Mutations in a nanobody modelled against a DUF1488 domain

A lone tryptophan sits on a strand near the N-terminus of the target, a DUF1488 domain-containing protein from Gammaproteobacteria. The binder was a 123-residue nanobody (VHH). None of the designs was made or assayed, and every structure and effect on binding described here is a prediction.

Target sequence: MGKHITFTGKNAWDATTNSMEFQVKIDGARTRCLISREALEDHFGADREKTVDQAFNDNRSEIERVATNIINKGLVNASGEYLIRSSNI

Starting nanobody: QVQLQESGGGLVQPGGSLRLSCAASGDFFSMKTAGWYRQAPGHQRELVAVKLSTGNIVYTESVKGRFTISRDNARKMVYLQMNSLKPEDTAVYYCNAGRTGSAFADDDEDDYWGQGTQVTVSS

Structure prediction before any mutation:
Amino acid sequence: MGKHITFTGKNAWDATTNSMEFQVKIDGARTRCLISREALEDHFGADREKTVDQAFNDNRSEIERVATNIINKGLVNASGEYLIRSSNI
Amino acid sequence: QVQLQESGGGLVQPGGSLRLSCAASGDFFSMKTAGWYRQAPGHQRELVAVKLSTGNIVYTESVKGRFTISRDNARKMVYLQMNSLKPEDTAVYYCNAGRTGSAFADDDEDDYWGQGTQVTVSS
Repeated sequence: MGKHITFTGKNAWDATTNSMEFQVKIDGARTRCLISREALEDHFGADREKTVDQAFNDNRSEIERVATNIINKGLVNASGEYLIRSSNI
Repeated sequence: QVQLQESGGGLVQPGGSLRLSCAASGDFFSMKTAGWYRQAPGHQRELVAVKLSTGNIVYTESVKGRFTISRDNARKMVYLQMNSLKPEDTAVYYCNAGRTGSAFADDDEDDYWGQGTQVTVSS
């Protein structure tokens, strides 16, 4: 049976991993998604032109689509998180 | 079960500082997150700063560089140091502890909340 995936629209900067955290619910369970600063810079214009917040918010739909693909492939890390790096885009 | 009690709120001038404290009792060490949320009149409650048991620290953009969360496990305390306060920071600040490991608390989740402490930034 397929996963029920809902993004909540909540996001905030994870200063420890230098990533944007955003929340997904997978079959009702709150789960961490992260997109690295590198991925935001390489693919979504975060750098001299946009802040990481601007790059994320301007591209939220595409980032959530990438996260959905990762979730459907079961590419969860050991901590139970879904991480988007440049290699996932 | 966890009980949370905030203190340290008050009235402060723009540019000023406050330190909020949250005293935890009960099974605080089983919580995966601990942090601070705030709610201004007419707004939804929003994440301010959360520390995960993994060591990760998450801030909302508007407080980045001005607020610092810290945790004293021996005393079961969570702190929010708030510097360079702006009128936009005026809100009731809530301490929160959560079981899920997500930085984002939800009203229908198994989270624990304090009673709130008022912070008012006004000239």

Residues are numbered sequentially along each chain rather than by an antibody scheme. Each design carried mutations in the binding loops (CDRs) of the template, meaning the best nanobody up to that point, and was compared with it. The starting nanobody could not be placed reliably on the target.

Design 1. Asp106Arg reversed a charge in CDR3, where the aspartate had no assignable partner. The result was a poorer predicted binder. Its position on the target was also uncertain, so contacts could not explain the decline.

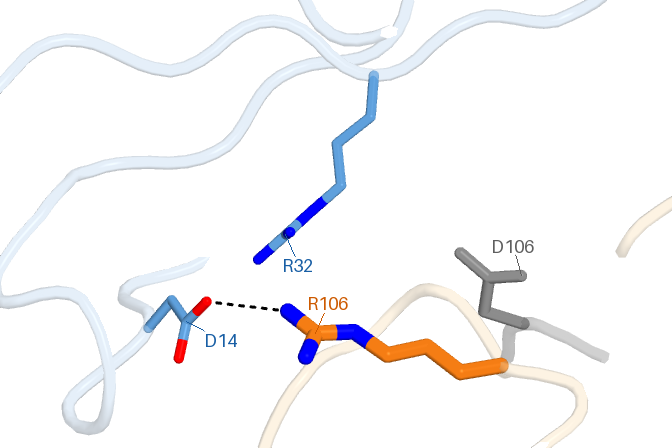
Asp106Arg with target Asp14 and Arg32, the template laid onto the new pose, showing the old side chain in gray, the new one in orange and target residues in blue. Dashes in these pictures mark polar contacts in a single prediction; the description keeps to bonds found in a majority of the models.

Design 2. Gly55Leu put a branched hydrocarbon side chain in place of a CDR2 glycine whose contacts were unknown. This was a poorer predicted binder, again without a reliable placement. Glycine allows backbone turns that leucine disfavors, which may have mattered.

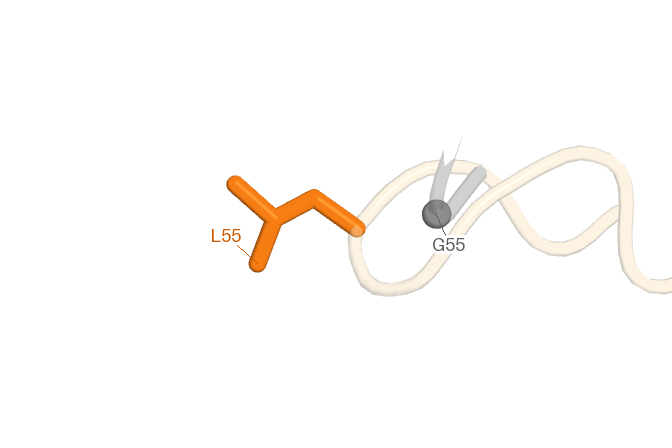
Gly55Leu, the template laid onto the new pose, with no target residue near enough to draw.

Design 3. Phe104Ser + Asp111Gly removed an aromatic ring and a negative charge from CDR3, neither with an established contact. Together they gave a poorer predicted binder. No dependable complex emerged, and the two effects could not be separated.

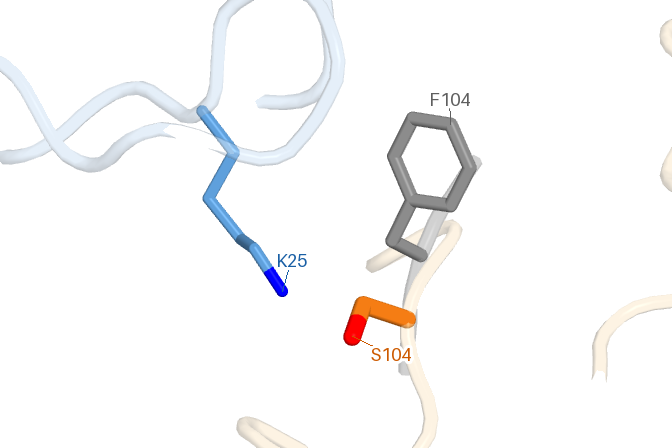
Phe104Ser with target Lys25, the template laid onto the new pose.

Design 4. Asp111Glu kept the charge of this CDR3 residue, whose partners were undefined, and lengthened it by a methylene group. The mutant was a poorer predicted binder. Its binding mode remained unresolved and offered no explanation.

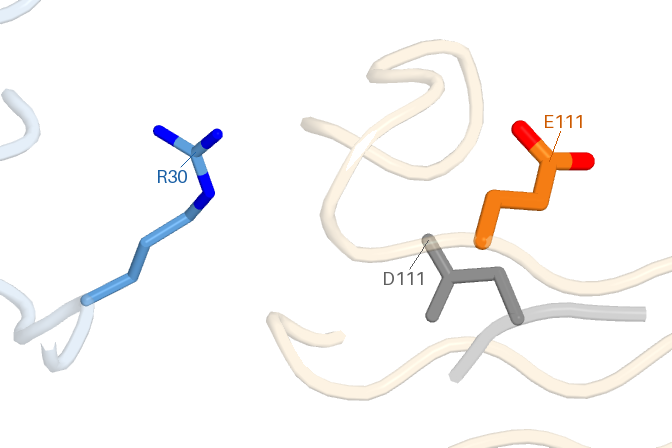
Asp111Glu with target Arg30.

Design 5. Tyrosine replaced the same unplaced CDR3 aspartate as in design 1, through Asp106Tyr. A poorer predicted binder resulted, with no trustworthy contacts. Since both a basic and an aromatic replacement had fared worse, the acid itself may have been useful.

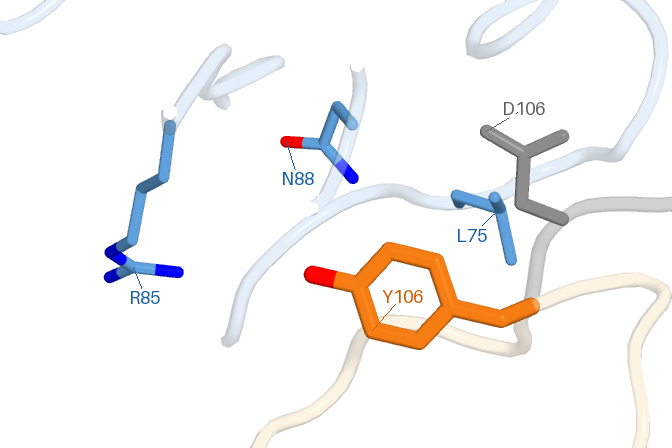
Asp106Tyr with target Leu75, Arg85 and Asn88, the template laid onto the new pose.

Design 6. Asn56Asp turned a neutral CDR2 amide, with no known partner, into an acid of similar shape. It made the nanobody a poorer predicted binder. The added charge or the lost hydrogen-bond donor could have been responsible, but the complex was too uncertain to tell.

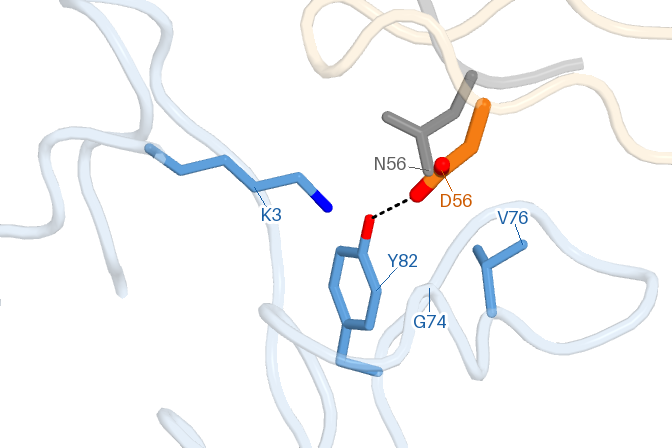
Asn56Asp with target Lys3, Gly74, Val76 and Tyr82, the template laid onto the new pose.

Design 7. Asn56Ser + Glu109Asp shortened side chains in CDR2 and CDR3, neither of which had defined contacts. This design was about as good a predicted binder as the template. It still lacked a reliable position, and the starting sequence was retained.

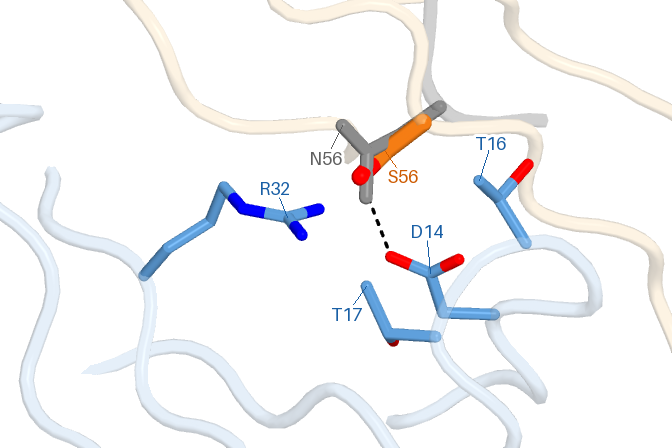
Asn56Ser with target Asp14, Thr16, Thr17 and Arg32.

Design 8. Gly101Leu added a hydrophobic side chain at a flexible point in CDR3, where no contact had been established. The design was a better predicted binder and became the template. The nanobody now took up a defined position, although Leu101 itself only grazed target Arg32. So slight a contact hardly explained the gain, and the leucine may instead have restricted the loop to a useful shape.

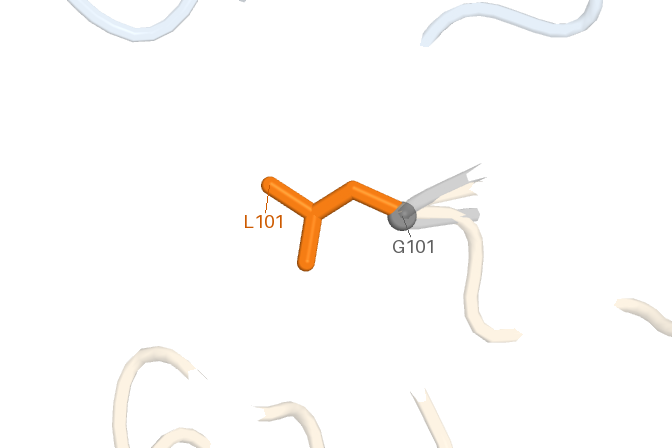
Gly101Leu, with no target residue within drawing distance.

Design 9. Leu52Val + Asn56Asp altered CDR2, where Leu52 had rested against target Arg32, and Asn56 had lain against target Asp14 and hydrogen-bonded to it. The pair produced a far poorer predicted binder. The defined placement was lost. An acid beside Asp14 would be expected to repel it, and the shorter valine may have fallen short of Arg32. Asn56Asp had been unfavorable alone in design 6, but its share here was unknown.

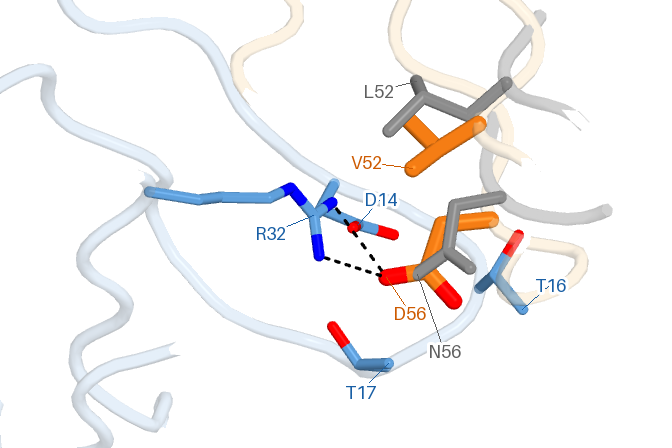
Asn56Asp + Leu52Val with target Asp14, Thr16, Thr17 and Arg32.

Design 10. Ile57Arg + Ser102Thr changed both CDR2 and CDR3. The backbone of Ile57 had hydrogen-bonded to the backbone of target Ala15 and to target Thr16, while Ser102 had hydrogen-bonded to target Gln23. The outcome was a far better predicted binder, and both mutations entered the template. Arg57 and Thr102 kept those same bonds. The additions lay in the nanobody framework, where Leu47 settled against target Ala12 and Lys64 formed a salt bridge with target Asp53. This suggested a better seating of the whole nanobody, though neither mutation could be credited alone.

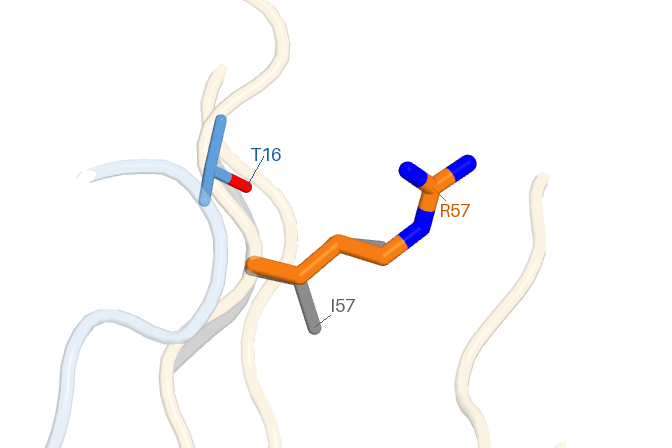
Ile57Arg with target Thr16.

Design 11. Thr54Asn placed an amide at a CDR2 position that had made no persistent contact with the target. This mutant was a far poorer predicted binder. Asn54 gained a hydrogen bond to target Glu81, but binder Leu47 lost its contact with target Ala12. The new bond may have come with an unfavorable shift of the nanobody, or the threonine may have been supporting the shape of CDR2.

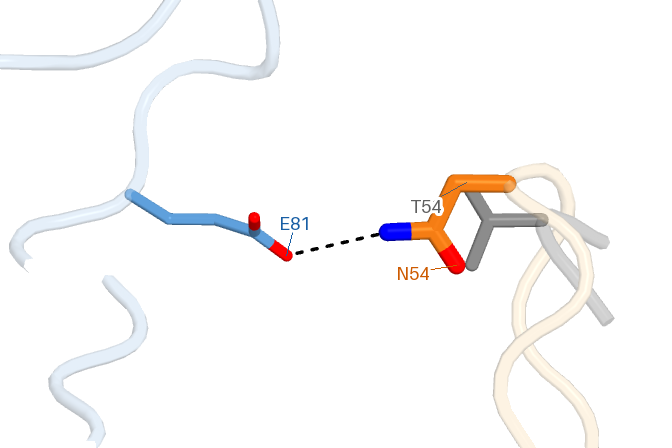
Thr54Asn with target Glu81.

Design 12. Asn56Gln + Val58Leu lengthened each of these CDR2 side chains by one carbon. Asn56 had been hydrogen-bonded to target Asp14, and Val58 had lain across target Ala12, Trp13 and Asp14. A far poorer predicted binder came of the combination, and it could no longer be positioned reliably. The fit along this strand probably left little room for longer side chains, although either mutation might have been the cause.

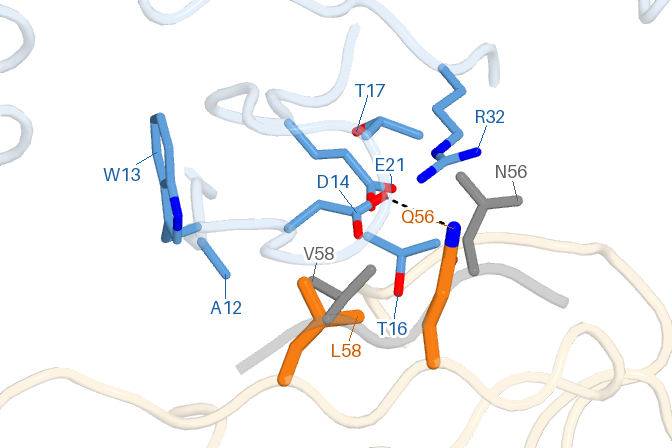
Asn56Gln + Val58Leu with target Ala12, Trp13, Asp14, Thr16, Thr17, Glu21 and Arg32.

Design 13. Leu101Ile + Phe104Asp were both in CDR3. Leu101 had only brushed target Arg32 and Ser79. Phe104 had covered target Lys10, Asn11, Ala12, Glu21, Phe22 and Gln23, with its backbone hydrogen-bonded to target Arg30. The design was a far poorer predicted binder and had no dependable binding mode. Aspartate could not fill the space of the ring and would have brought a negative charge near target Glu21. That was the likelier cause, but an effect of isoleucine on the loop was not excluded.

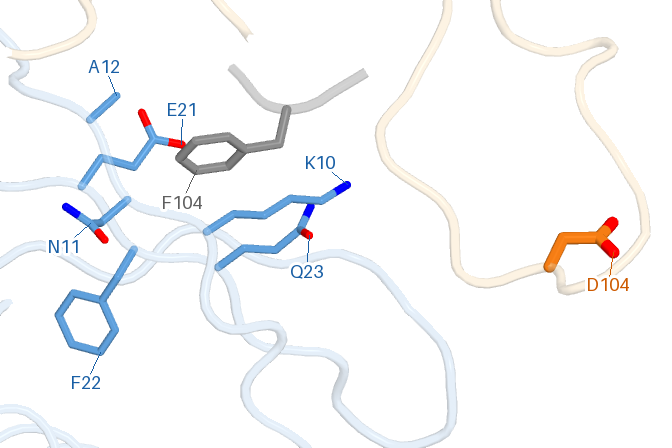
Phe104Asp with target Lys10, Asn11, Ala12, Glu21, Phe22 and Gln23, the variant laid onto the template's pose.

Design 14. Val58Ile + Leu101Gly enlarged the CDR2 valine lying on target Ala12, Trp13 and Asp14, and restored glycine where CDR3 had skimmed target Arg32 and Ser79. These mutations yielded a far poorer predicted binder. Its placement became uncertain. The result was consistent with both the benefit of Leu101 in design 8 and a tight space around Val58, and did not distinguish between them.

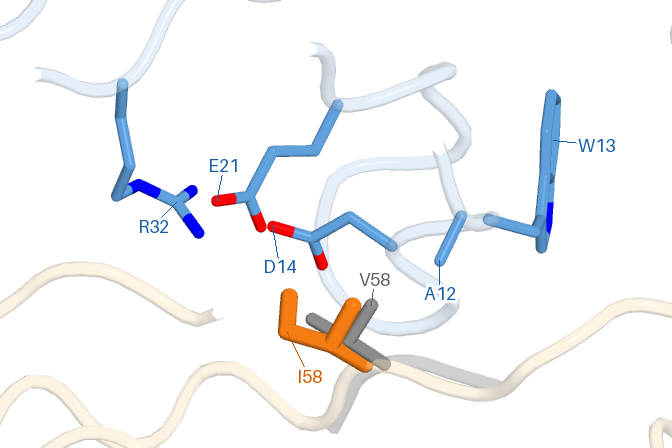
Val58Ile with target Ala12, Trp13, Asp14, Glu21 and Arg32.

Design 15. Thr100Asp introduced an acid in CDR3, where the threonine had packed against target Arg30 and hydrogen-bonded to it. The nanobody became a far poorer predicted binder. Although aspartate can pair with arginine, Asp100 made no lasting target contact, and the salt bridge from binder Asp108 to Arg30 also disappeared. Another negative charge may have disturbed an already acidic loop, while the packing supplied by threonine was lost.

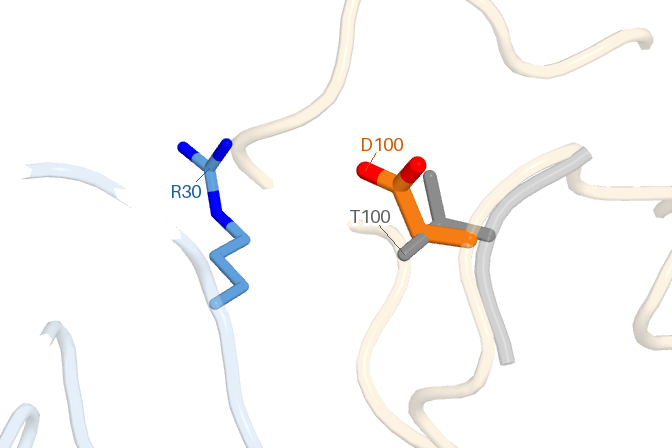
Thr100Asp with target Arg30.

Design 16. Thr100Val exchanged the hydroxyl of the same threonine, bonded to and resting on target Arg30, for a methyl group. It was a better predicted binder and was adopted as the template. Val100 kept the packing on Arg30 without the hydrogen bond. Taken with design 15, this suggested that the position needed a compact, branched shape against the arginine more than a polar partner for it.

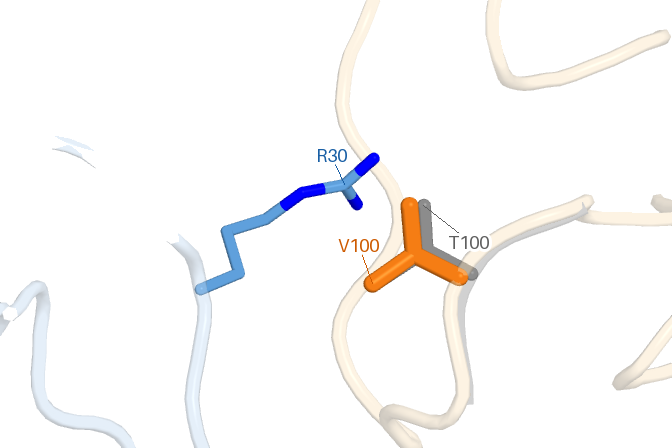
Thr100Val with target Arg30.

Design 17. Thr102Val + Phe104Gln made one CDR3 residue nonpolar and another polar. In this template, Thr102 had leaned on target Arg30. Phe104 had spanned target Lys10 to Ala12 and Glu21 to Gln23, with backbone hydrogen bonds to target Gln23 and Arg30. The result was a far poorer predicted binder. Val102 touched target Gln23, Arg30, Thr31 and Arg32. Gln104 kept the backbone bonds and hydrogen-bonded to the backbone of target Asn11, but packed only on target Lys10. Binder Asn56 also reached target Thr16, and the backbone of binder Ala105 bonded to target Lys10. These additions apparently did not replace the broad coverage of the ring, although Thr102Val may have contributed to the decline.

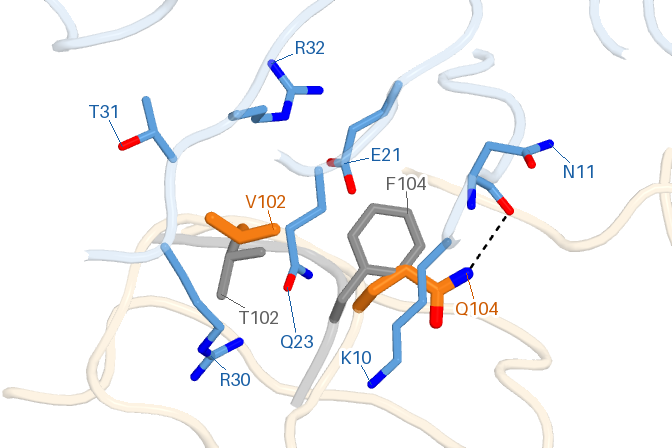
Phe104Gln + Thr102Val with target Lys10, Asn11, Glu21, Gln23, Arg30, Thr31 and Arg32.

The best design overall was design 16, which carried Ile57Arg + Thr100Val + Gly101Leu + Ser102Thr. It was a far better predicted binder than the starting nanobody, and its interface was modelled with confidence.

Final nanobody: QVQLQESGGGLVQPGGSLRLSCAASGDFFSMKTAGWYRQAPGHQRELVAVKLSTGNRVYTESVKGRFTISRDNARKMVYLQMNSLKPEDTAVYYCNAGRVLTAFADDDEDDYWGQGTQVTVSS

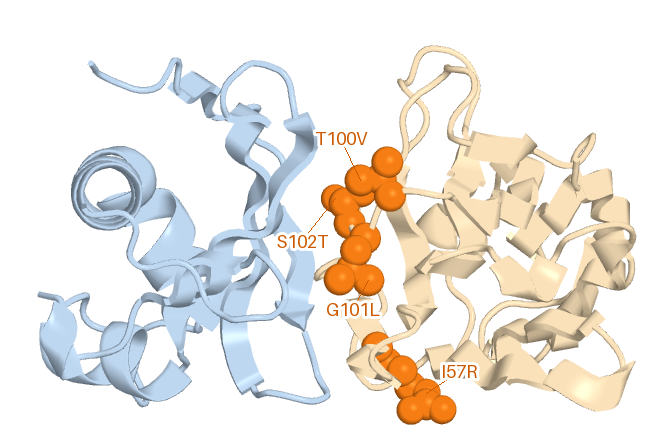
The final complex, with the target in pale blue, the nanobody in pale orange and side chains differing from the start as orange spheres.

In CDR3, the predictions favored a broad aromatic side chain at 104, where phenylalanine lay across the target strands bearing Lys10 to Ala12 and Glu21 to Gln23. Every design replacing it fared worse, though each had a second mutation. Target Arg30 was best met by compact side chains, Val100 and Thr102, together with salt bridges from binder Asp106, Asp108 and Asp111. Asp106 also paired with target Lys25. Leucine was preferred to glycine at binder position 101, probably for loop shape.

In CDR2, the predictions favored a neutral hydrogen-bonding residue at 56 beside target Asp14, valine at 58 over target Ala12 to Asp14, and leucine at 52 against target Arg32. The backbones of binder Arg57 and Tyr59 bonded to those of target Ala15 and Trp13, respectively. From the framework, Leu47 packed on target Ala12, and Lys64 rested on target Trp13 while pairing with target Asp53. Binder Glu61 lay near that same acid, a possible repulsion that was not explored.

The predictions argued against acids at binder positions 56 and 100, replacement of Asp106, a longer acid at 111, leucine at 55 and asparagine at 54. Less certainly, they disfavored larger side chains at 58 and smaller polar ones at 104. Overall, they favored close packing and backbone pairing along the target's strands over an added side-chain hydrogen bond.